# Fitting a nanobody around a tryptophan on ribosome silencing factor

A tryptophan sits on a strand of Campylobacter ribosome silencing factor, near tyrosines and phenylalanines from its helices and loops. This aromatic surface, edged with acidic residues, is the site for a 125-residue nanobody. None of these binders has been made or assayed, so every structure and outcome is a computed prediction.

Target sequence: MSRNEEIIKLLDEKKAENVELISLKGSEYFVDEVIIATMISSKQSIALIEDIKELIKKHNSKVYYEECADEWSVLDLGDCLIHLMSSAYRDRYQIEKFLLEFKR

Starting nanobody: QVQLVESGGGSVQAGGSLRLSCAASGYTDSLKVMGWFRQAPGKEREGVAALLTGSGLTYYADSVKGRFTVSLDNAKNTVYLQMNSLKPEDTALYYCAASGSRGPIILFEAFWKYWGQGTQVTVSA

This is the structural model for those sequences.
């Protein structure tokens, strides 16, 4: 099972909502894949970030950049970005719509 | 360690154009993204445009798409905002911003680390 498949499985197991993986391979975007999930609380985000960090060690991966805010956290794995967002912020910023412009 | 200085603001009539400049100095090799935010009186600061310094990939707020263009002159470490077809609702204090991380390109201001002092743009009817 690939790193990103395991991350998605972890997000599902931890009850993250609306987990999506968007492939941007072949586009002009700067990473190959983006994972987006809706978080119920900031506590859930904090715990899940620690679980992700531990998981990716098994895949010889590391976090190149991390930003943790109450409504929106980002992990940069180099070839993948992970967005953990509240439902309110996910609706406001429409990241999926932005990313789909690169697949055209 | 990075300083951002905006210029090019001013007053213009609706339908006109302005070009904002933002000169970056200091430890600029670390910058991965540069961009523009604006704040109108009584409103929250909002993202306008962003550019990845490496690839030149750009992102625009829906309200300015097709009218504004962000660009970078790497030799001068200067990012520009060309604003065309200006409207009174574009009146705001415009801020240059930058970060050493690629995450901010989505215009969520909490992820932007360096900020200029702002330059005023006023568009009259």
């Amino acid at each position: 099972m690939s790193r990103n498949e395991e991350i998605i499985k972890l997000l599902d197991e931890k009850k993250a909502e609306n987990v999506e993986l968007i492939s941007l391979k072949g586009s002009e975007y700067f990473v190959d894949e983006v994972i987006i999930a809706t978080m119920i609380s900031s506590k859930q985000s904090i715990a899940l970030i620690e679980d992700i960090k531990e998981l990716i060690k098994k895949h010889n991966s590391k976090v190149y950049y991390e930003e943790c805010a109450d409504e929106w956290s980002v992990l940069d794995l180099g070839d993948c970005l992970i967005h953990l967002m509240s439902s309110a912020y996910r609706d406001r910023y429409q990241i999926e719509k932005f990313l789909l412009e690169f697949k055209r | 360690q990075v300083q951002l200085v905006e210029s090019g603001g001013g007053s213009v009539q609706a339908g006109g154009s302005l070009r904002l400049s933002c000169a970056a100095s200091g430890y600029t090799d670390s910058l991965k993204v540069m961009g523009w935010f604006r704040q109108a009186p009584g409103k929250e600061r909002e993202g306008v445009a962003a550019l990845l310094t490496g690839s030149g990939l750009t992102y625009y707020a829906d309200s300015v798409k097709g009218r504004f263009t962000v660009s970078l002159d790497n030799a001068k470490n200067t990012v520009y905002l060309q604003m065309n077809s200006l409207k009174p609702e574009d009146t705001a204090l415009y801020y240059c911003a930058a970060s050493g991380s690629r995450g901010p390109i989505i215009l969520f201001e909490a992820f932007w680390k360096y900020w200029g002092q702002g330059t005023q743009v006023t568009v009259s009817a």

Numbering runs sequentially along each chain, without an antibody scheme. The tryptophan is the target's W72, and the nanobody's CDR3 loop initially surrounds it with I106, F108 and F111. CDR2 covers the target's Y29, F30, F98 and F102. Mutations always belong to the binder, and each variant is built on and compared with the parent, the best design so far.

## CDR3 and the aromatic face

S101G, in CDR3, has a positive predicted effect and becomes the parent. Serine rests against the target's Y65, while glycine only grazes it. Less contact does not explain a gain, though glycine may let the loop bend more comfortably.

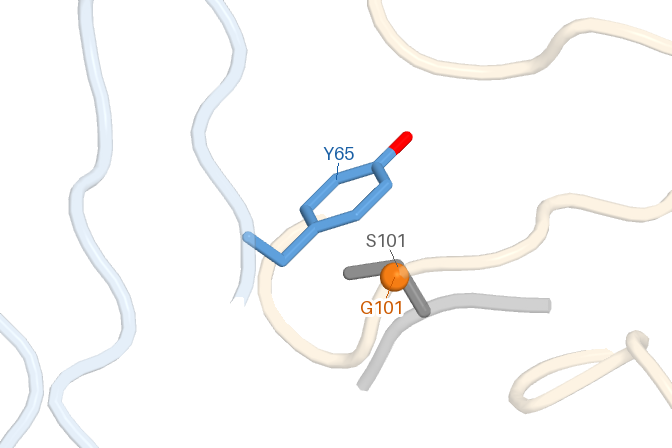
S101G beside target Y65, with the old side chain gray, the new one orange and target residues blue. Throughout, dashed lines are the polar contacts of just the one model drawn; only those that persist from model to model count as bonds in the text.

Combining I105R, I106F and F108W gives a strongly negative predicted effect. The original residues cover the target's F30, W72, Y89, Y93 and I95, but the variant cannot be placed reliably. Either the added charge or the larger rings could be responsible.

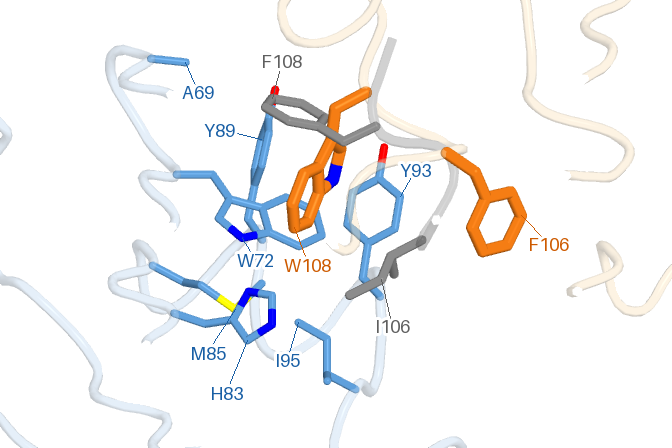
F108W and I106F laid onto the parent's pose, near target W72, Y89, Y93 and I95.

For Y59F, G101Q and F111G together, the predicted effect is also strongly negative, with no dependable binding mode. In the parent, Y59 meets the target's F98, and F111 spans its E67, W72, S73 and V74. Deleting that ring plausibly leaves a hole, although the other mutations may contribute.

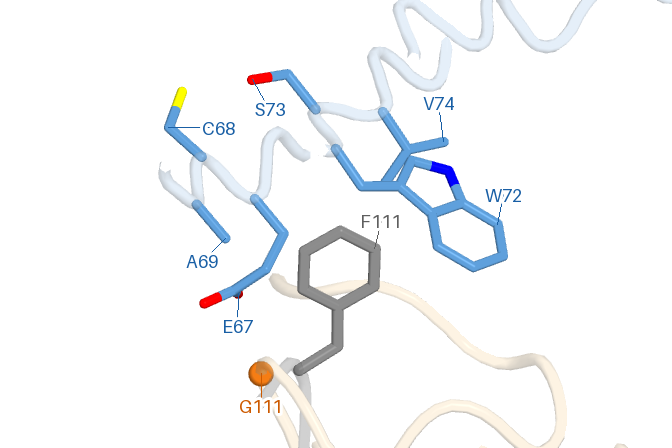
F111G laid onto the parent's pose, near target E67, W72 and V74.

## The CDR2 edge and the middle of CDR3

L57D, in CDR2, has a large negative predicted effect. Leucine lies against the target's Y29 and F102; with aspartate, the binder's position becomes uncertain. A short, charged side chain is costly to shield from water and probably suits these rings poorly.

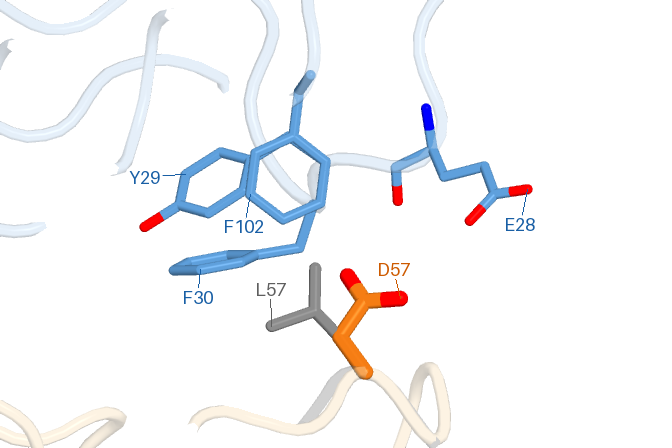
L57D laid onto the parent's pose, near target E28, Y29, F30 and F102.

With R102H, A110S and F111E, the predicted effect is sharply negative, and no trustworthy complex emerges. The binder's R102 normally leans on the target's F30, forms a salt bridge with D76 and hydrogen bonds to the G78 backbone. Histidine probably cannot do all that, and glutamate at 111 would bring like charge toward the target's E67.

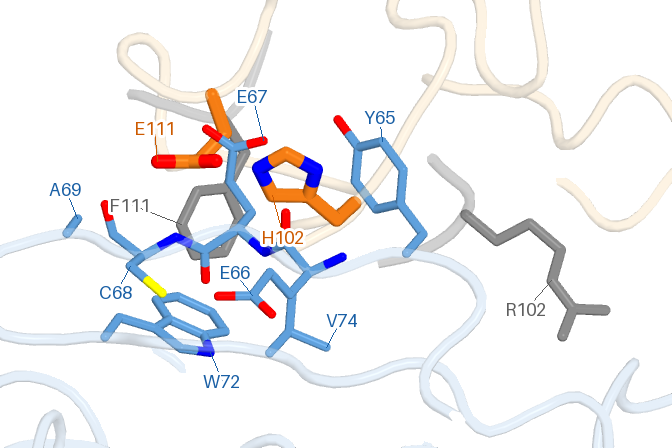
F111E and R102H laid onto the parent's pose, with target Y65, E67, W72 and V74.

I106R alone produces a strongly negative predicted effect. Isoleucine nestles against the target's W72 and I95, whereas the arginine variant has no reliable placement. This greasy spot seems unable to accommodate a long, charged side chain.

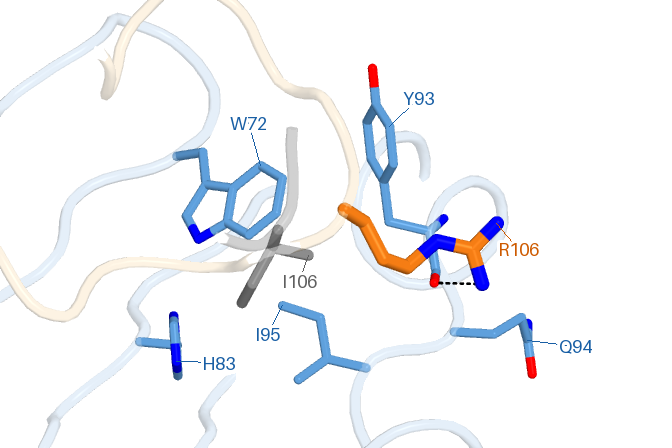
I106R near target W72, H83, Y93 and I95.

The predicted effect of G103V is negative. Glycine just brushes the target's V74, and valine leaves the docking uncertain. Its branched side chain may crowd the strand or restrict the loop.

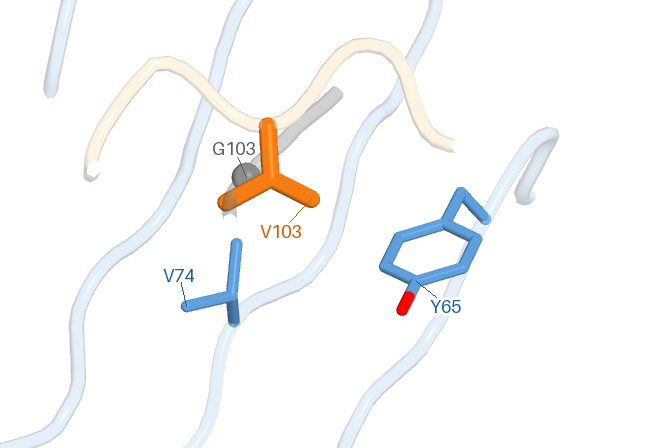
G103V beside target Y65 and V74.

## The flanks of CDR3

G100R, A110P and F111L together have a positive predicted effect, and all carry forward. R100 lies against the target's Y65, which glycine hardly reached. P110 trades alanine's faint touch on target E67 for W72, Y89 and Y93, while L111 keeps W72 and V74 from phenylalanine's wider footprint.

Elsewhere, the binder's S99 gains a hydrogen bond to target E67, L57 reaches target F30 and I105 reaches target Y29, though F108 leaves target Y89. Proline against aromatic rings is an attractive explanation, but no mutation here can take sole credit.

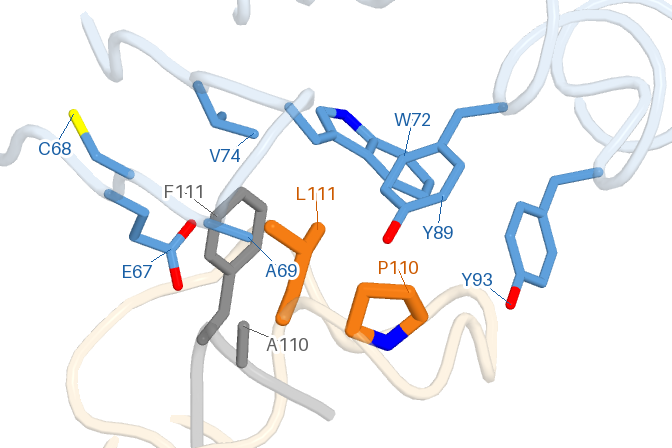
F111L and A110P near target E67, W72, V74, Y89 and Y93.

G101N has a strongly negative predicted effect on this parent. Asparagine contacts the target's Y65 more fully than glycine, but the binder's S99 loses its hydrogen bond to target E67. This version of the loop may have to shift to fit the side chain.

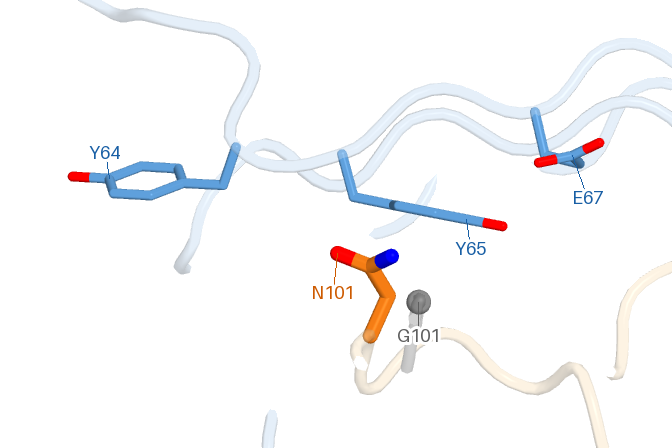
G101N beside target Y64, Y65 and E67.

Y59F, I105K and F108Y make for another large negative predicted effect, with no credible pose. The parent's Y59 covers target F98 and F102, and its F108 covers target W72, Y93 and I95. Lysine is a plausible culprit, since it puts charge where I105 meets the target's Y29 and F30, but it is not tested alone.

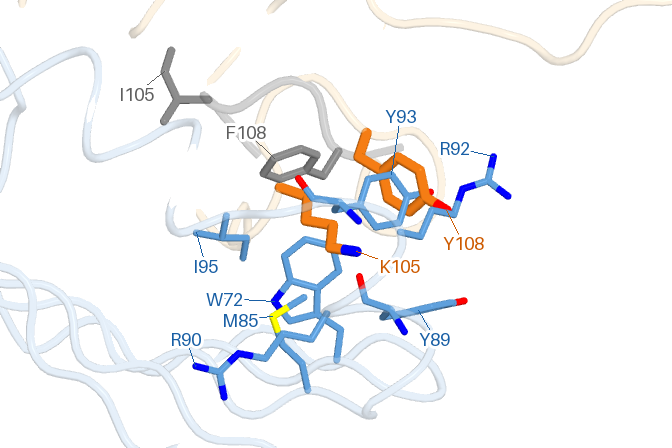
I105K and F108Y laid onto the parent's pose, with target W72, Y89, Y93 and I95.

For E109L, the predicted effect is negative. Glutamate has no lasting target contact, and leucine merely skims the target's Y93, while the binder's I105 loses target Y29. A hydrophobic side chain probably earns little when it remains mostly exposed.

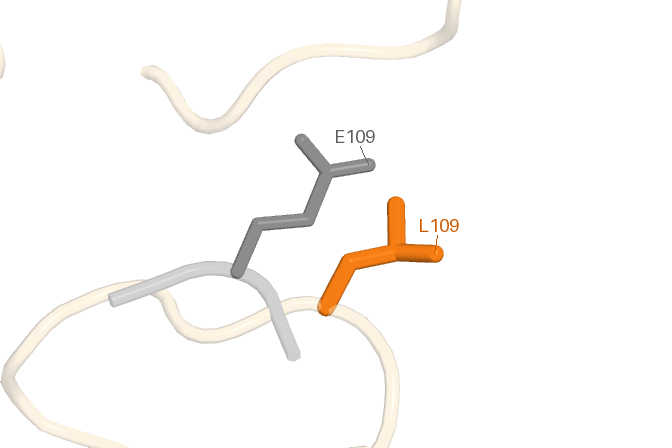
E109L, with no target residue close enough to draw.

Making R102N alone gives a strongly negative predicted effect. The arginine's contacts with target F30, D76 and G78 give way to an uncertain complex. Asparagine is short and neutral, which suggests that reach and positive charge matter here.

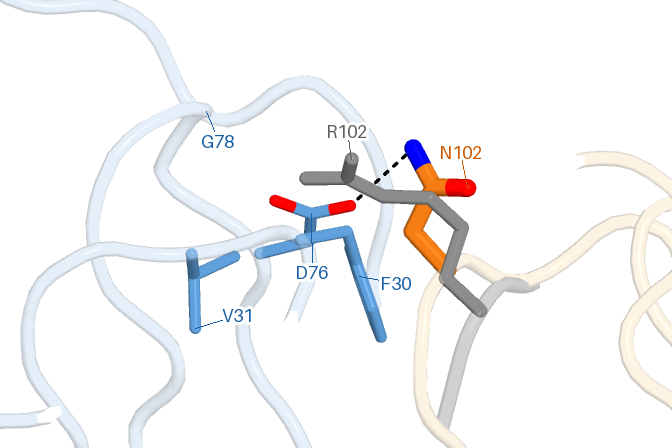
R102N near target F30, V31, D76 and G78.

L111I comes out with a negative predicted effect. Isoleucine keeps the target's W72 but exchanges V74 for E67. The contacts that the binder's L57, S99 and I105 recently gained also disappear, so moving the side chain's branch point may displace the loop.

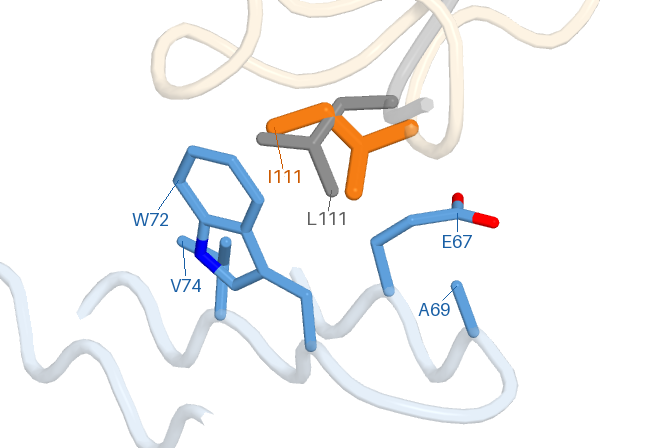
L111I near target E67, A69, W72 and V74.

## CDR2 and the helical patch

When L52D and Y59M in CDR2 join F108Y, the predicted effect is strongly negative. The variant has no settled position on the target. Aspartate replaces a leucine lying against the target's F30, a likely mismatch, though the three mutations cannot be separated.

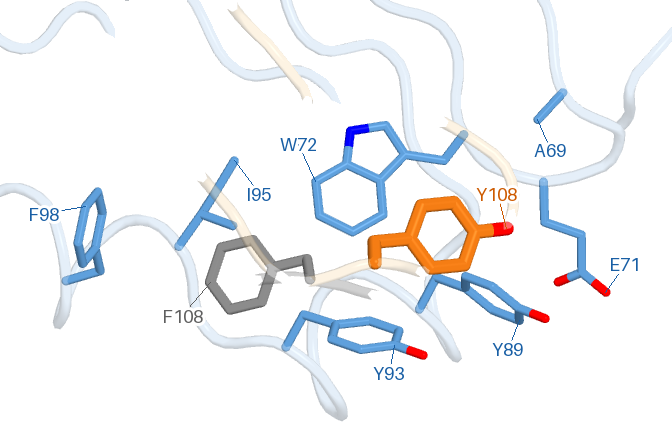
F108Y near target W72, Y89, Y93, I95 and F98.

Y59M and F108Y paired instead with P110A have a negative predicted effect. M59 still meets the target's F98 and F102, and Y108 retains its W72, Y93 and I95. A110 keeps target W72 but drops Y89 and Y93, and the binder's I105 loses target Y29. This fits a useful role for proline without proving it.

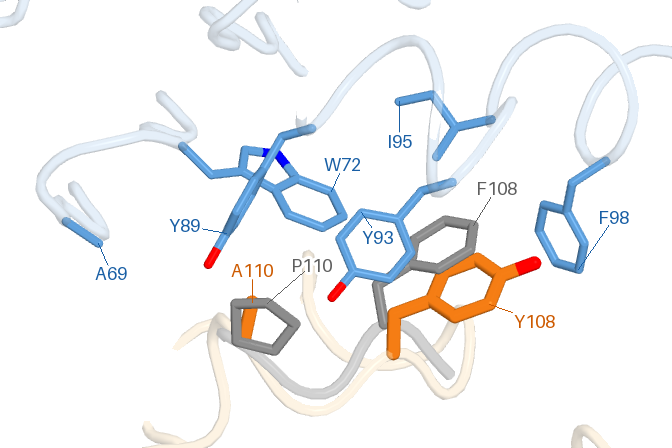
F108Y and P110A near target W72, Y89, Y93 and I95.

The predicted effect of L52I is negative too. Both side chains contact the target's F30, and the binder's K65 even gains a salt bridge to target E101. The contacts do not explain this result.

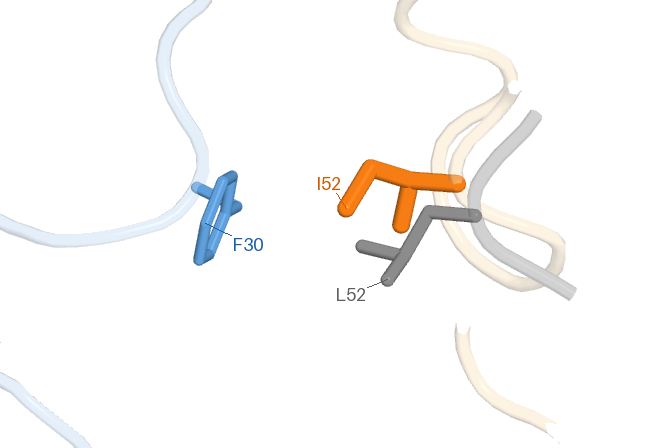
L52I beside target F30.

I106L brings a positive predicted effect and becomes the parent. By now, isoleucine contacts the target's Y29, I95 and F98; leucine gives up I95 and adds L99 and F102. Its shape may fit the helix better, enough to offset the binder's Y59 leaving target F98 and its S99 losing the bond to target E67.

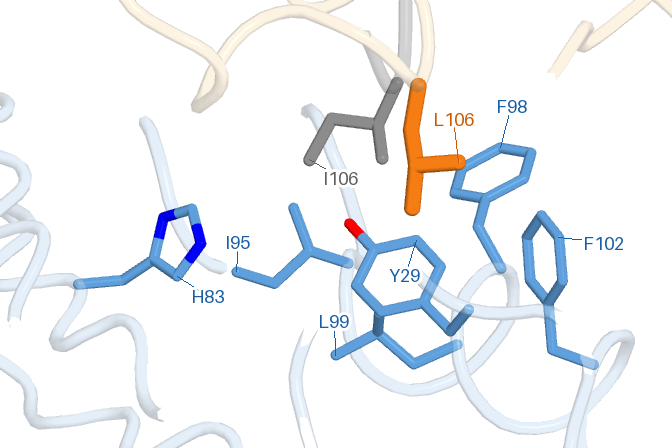
I106L among target Y29, I95, F98, L99 and F102.

## CDR3 along the strands

G101N, G103A and P104A together have a large positive predicted effect, and all are kept. N101 goes beyond glycine's light contacts to lie against the target's Y65 and V74 and hydrogen bond to E67. A103 gives up glycine's backbone bond to target E67 and lightly meets F30, V74, L81 and H83. A104 loses proline's faint contact with target E67.

The binder's K113 regains a salt bridge to target E67, and F108 picks up target F98 as L106 releases it. P110 slips off target W72. Since G101N alone fared badly on an earlier parent, its value appears to depend on its surroundings, perhaps because the alanines reshape the loop.

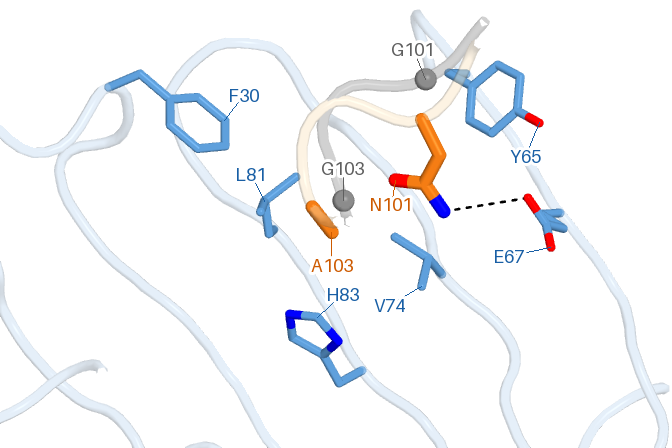
G103A and G101N near target F30, Y65, E67, V74, L81 and H83.

With L57M, R100W and N101W, the predicted effect is strongly negative. M57 keeps the target's Y29 but swaps E28 for F30, and W100 only skims target Y65 and E67, where arginine lay firmly against Y65. W101 spreads across target Y65, E66, E67 and V74 but loses the hydrogen bond. Extra bulk may be a poor substitute for that polar fit.

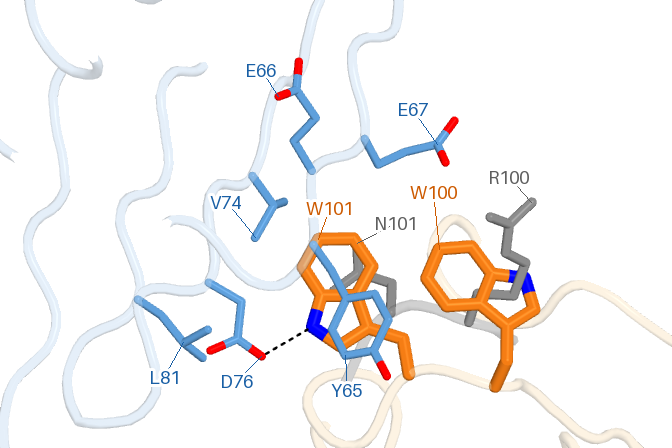
N101W and R100W near target Y65, E66, E67 and V74.

## What this target wants

The best design overall carries G100R, S101N, G103A, P104A, I106L, A110P and F111L. Its modelled interface is confident, and its predicted improvement over the start is large.

Final nanobody: QVQLVESGGGSVQAGGSLRLSCAASGYTDSLKVMGWFRQAPGKEREGVAALLTGSGLTYYADSVKGRFTVSLDNAKNTVYLQMNSLKPEDTALYYCAASRNRAAILLFEPLWKYWGQGTQVTVSA

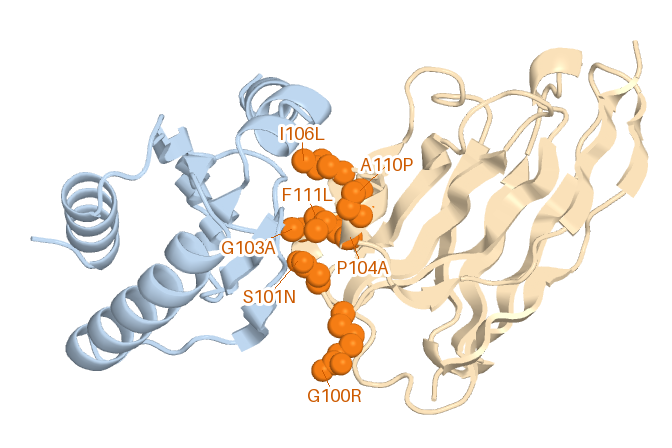
The final complex, with the target pale blue, the binder pale orange and side chains that differ from the start as orange spheres.

The predictions favor a closely fitted hydrophobic cover for the target's aromatic face. Binder F108 and L111 meet the target's W72, P110 meets its Y89 and Y93, and L106 reaches its Y29, L99 and F102. Binder L52, L57, I105 and Y59 complete the cover around target Y29, F30 and F102. Shape counts, with leucine preferred to isoleucine at binder positions 52, 106 and 111.

At the acidic edge, the predictions favor a long, positive R102 for the target's D76 and G78 backbone, with N101 and K113 addressing its E67 and R100 lying on its Y65. Asparagine at binder position 101 is favored only in the loop that also has alanines at 103 and 104.

They disfavor charge at binder positions 57 and 106, and probably at 52, 105 and 111, where it was tried only in combinations. Shortening R102, putting valine at 103 and replacing E109 with leucine are also best avoided.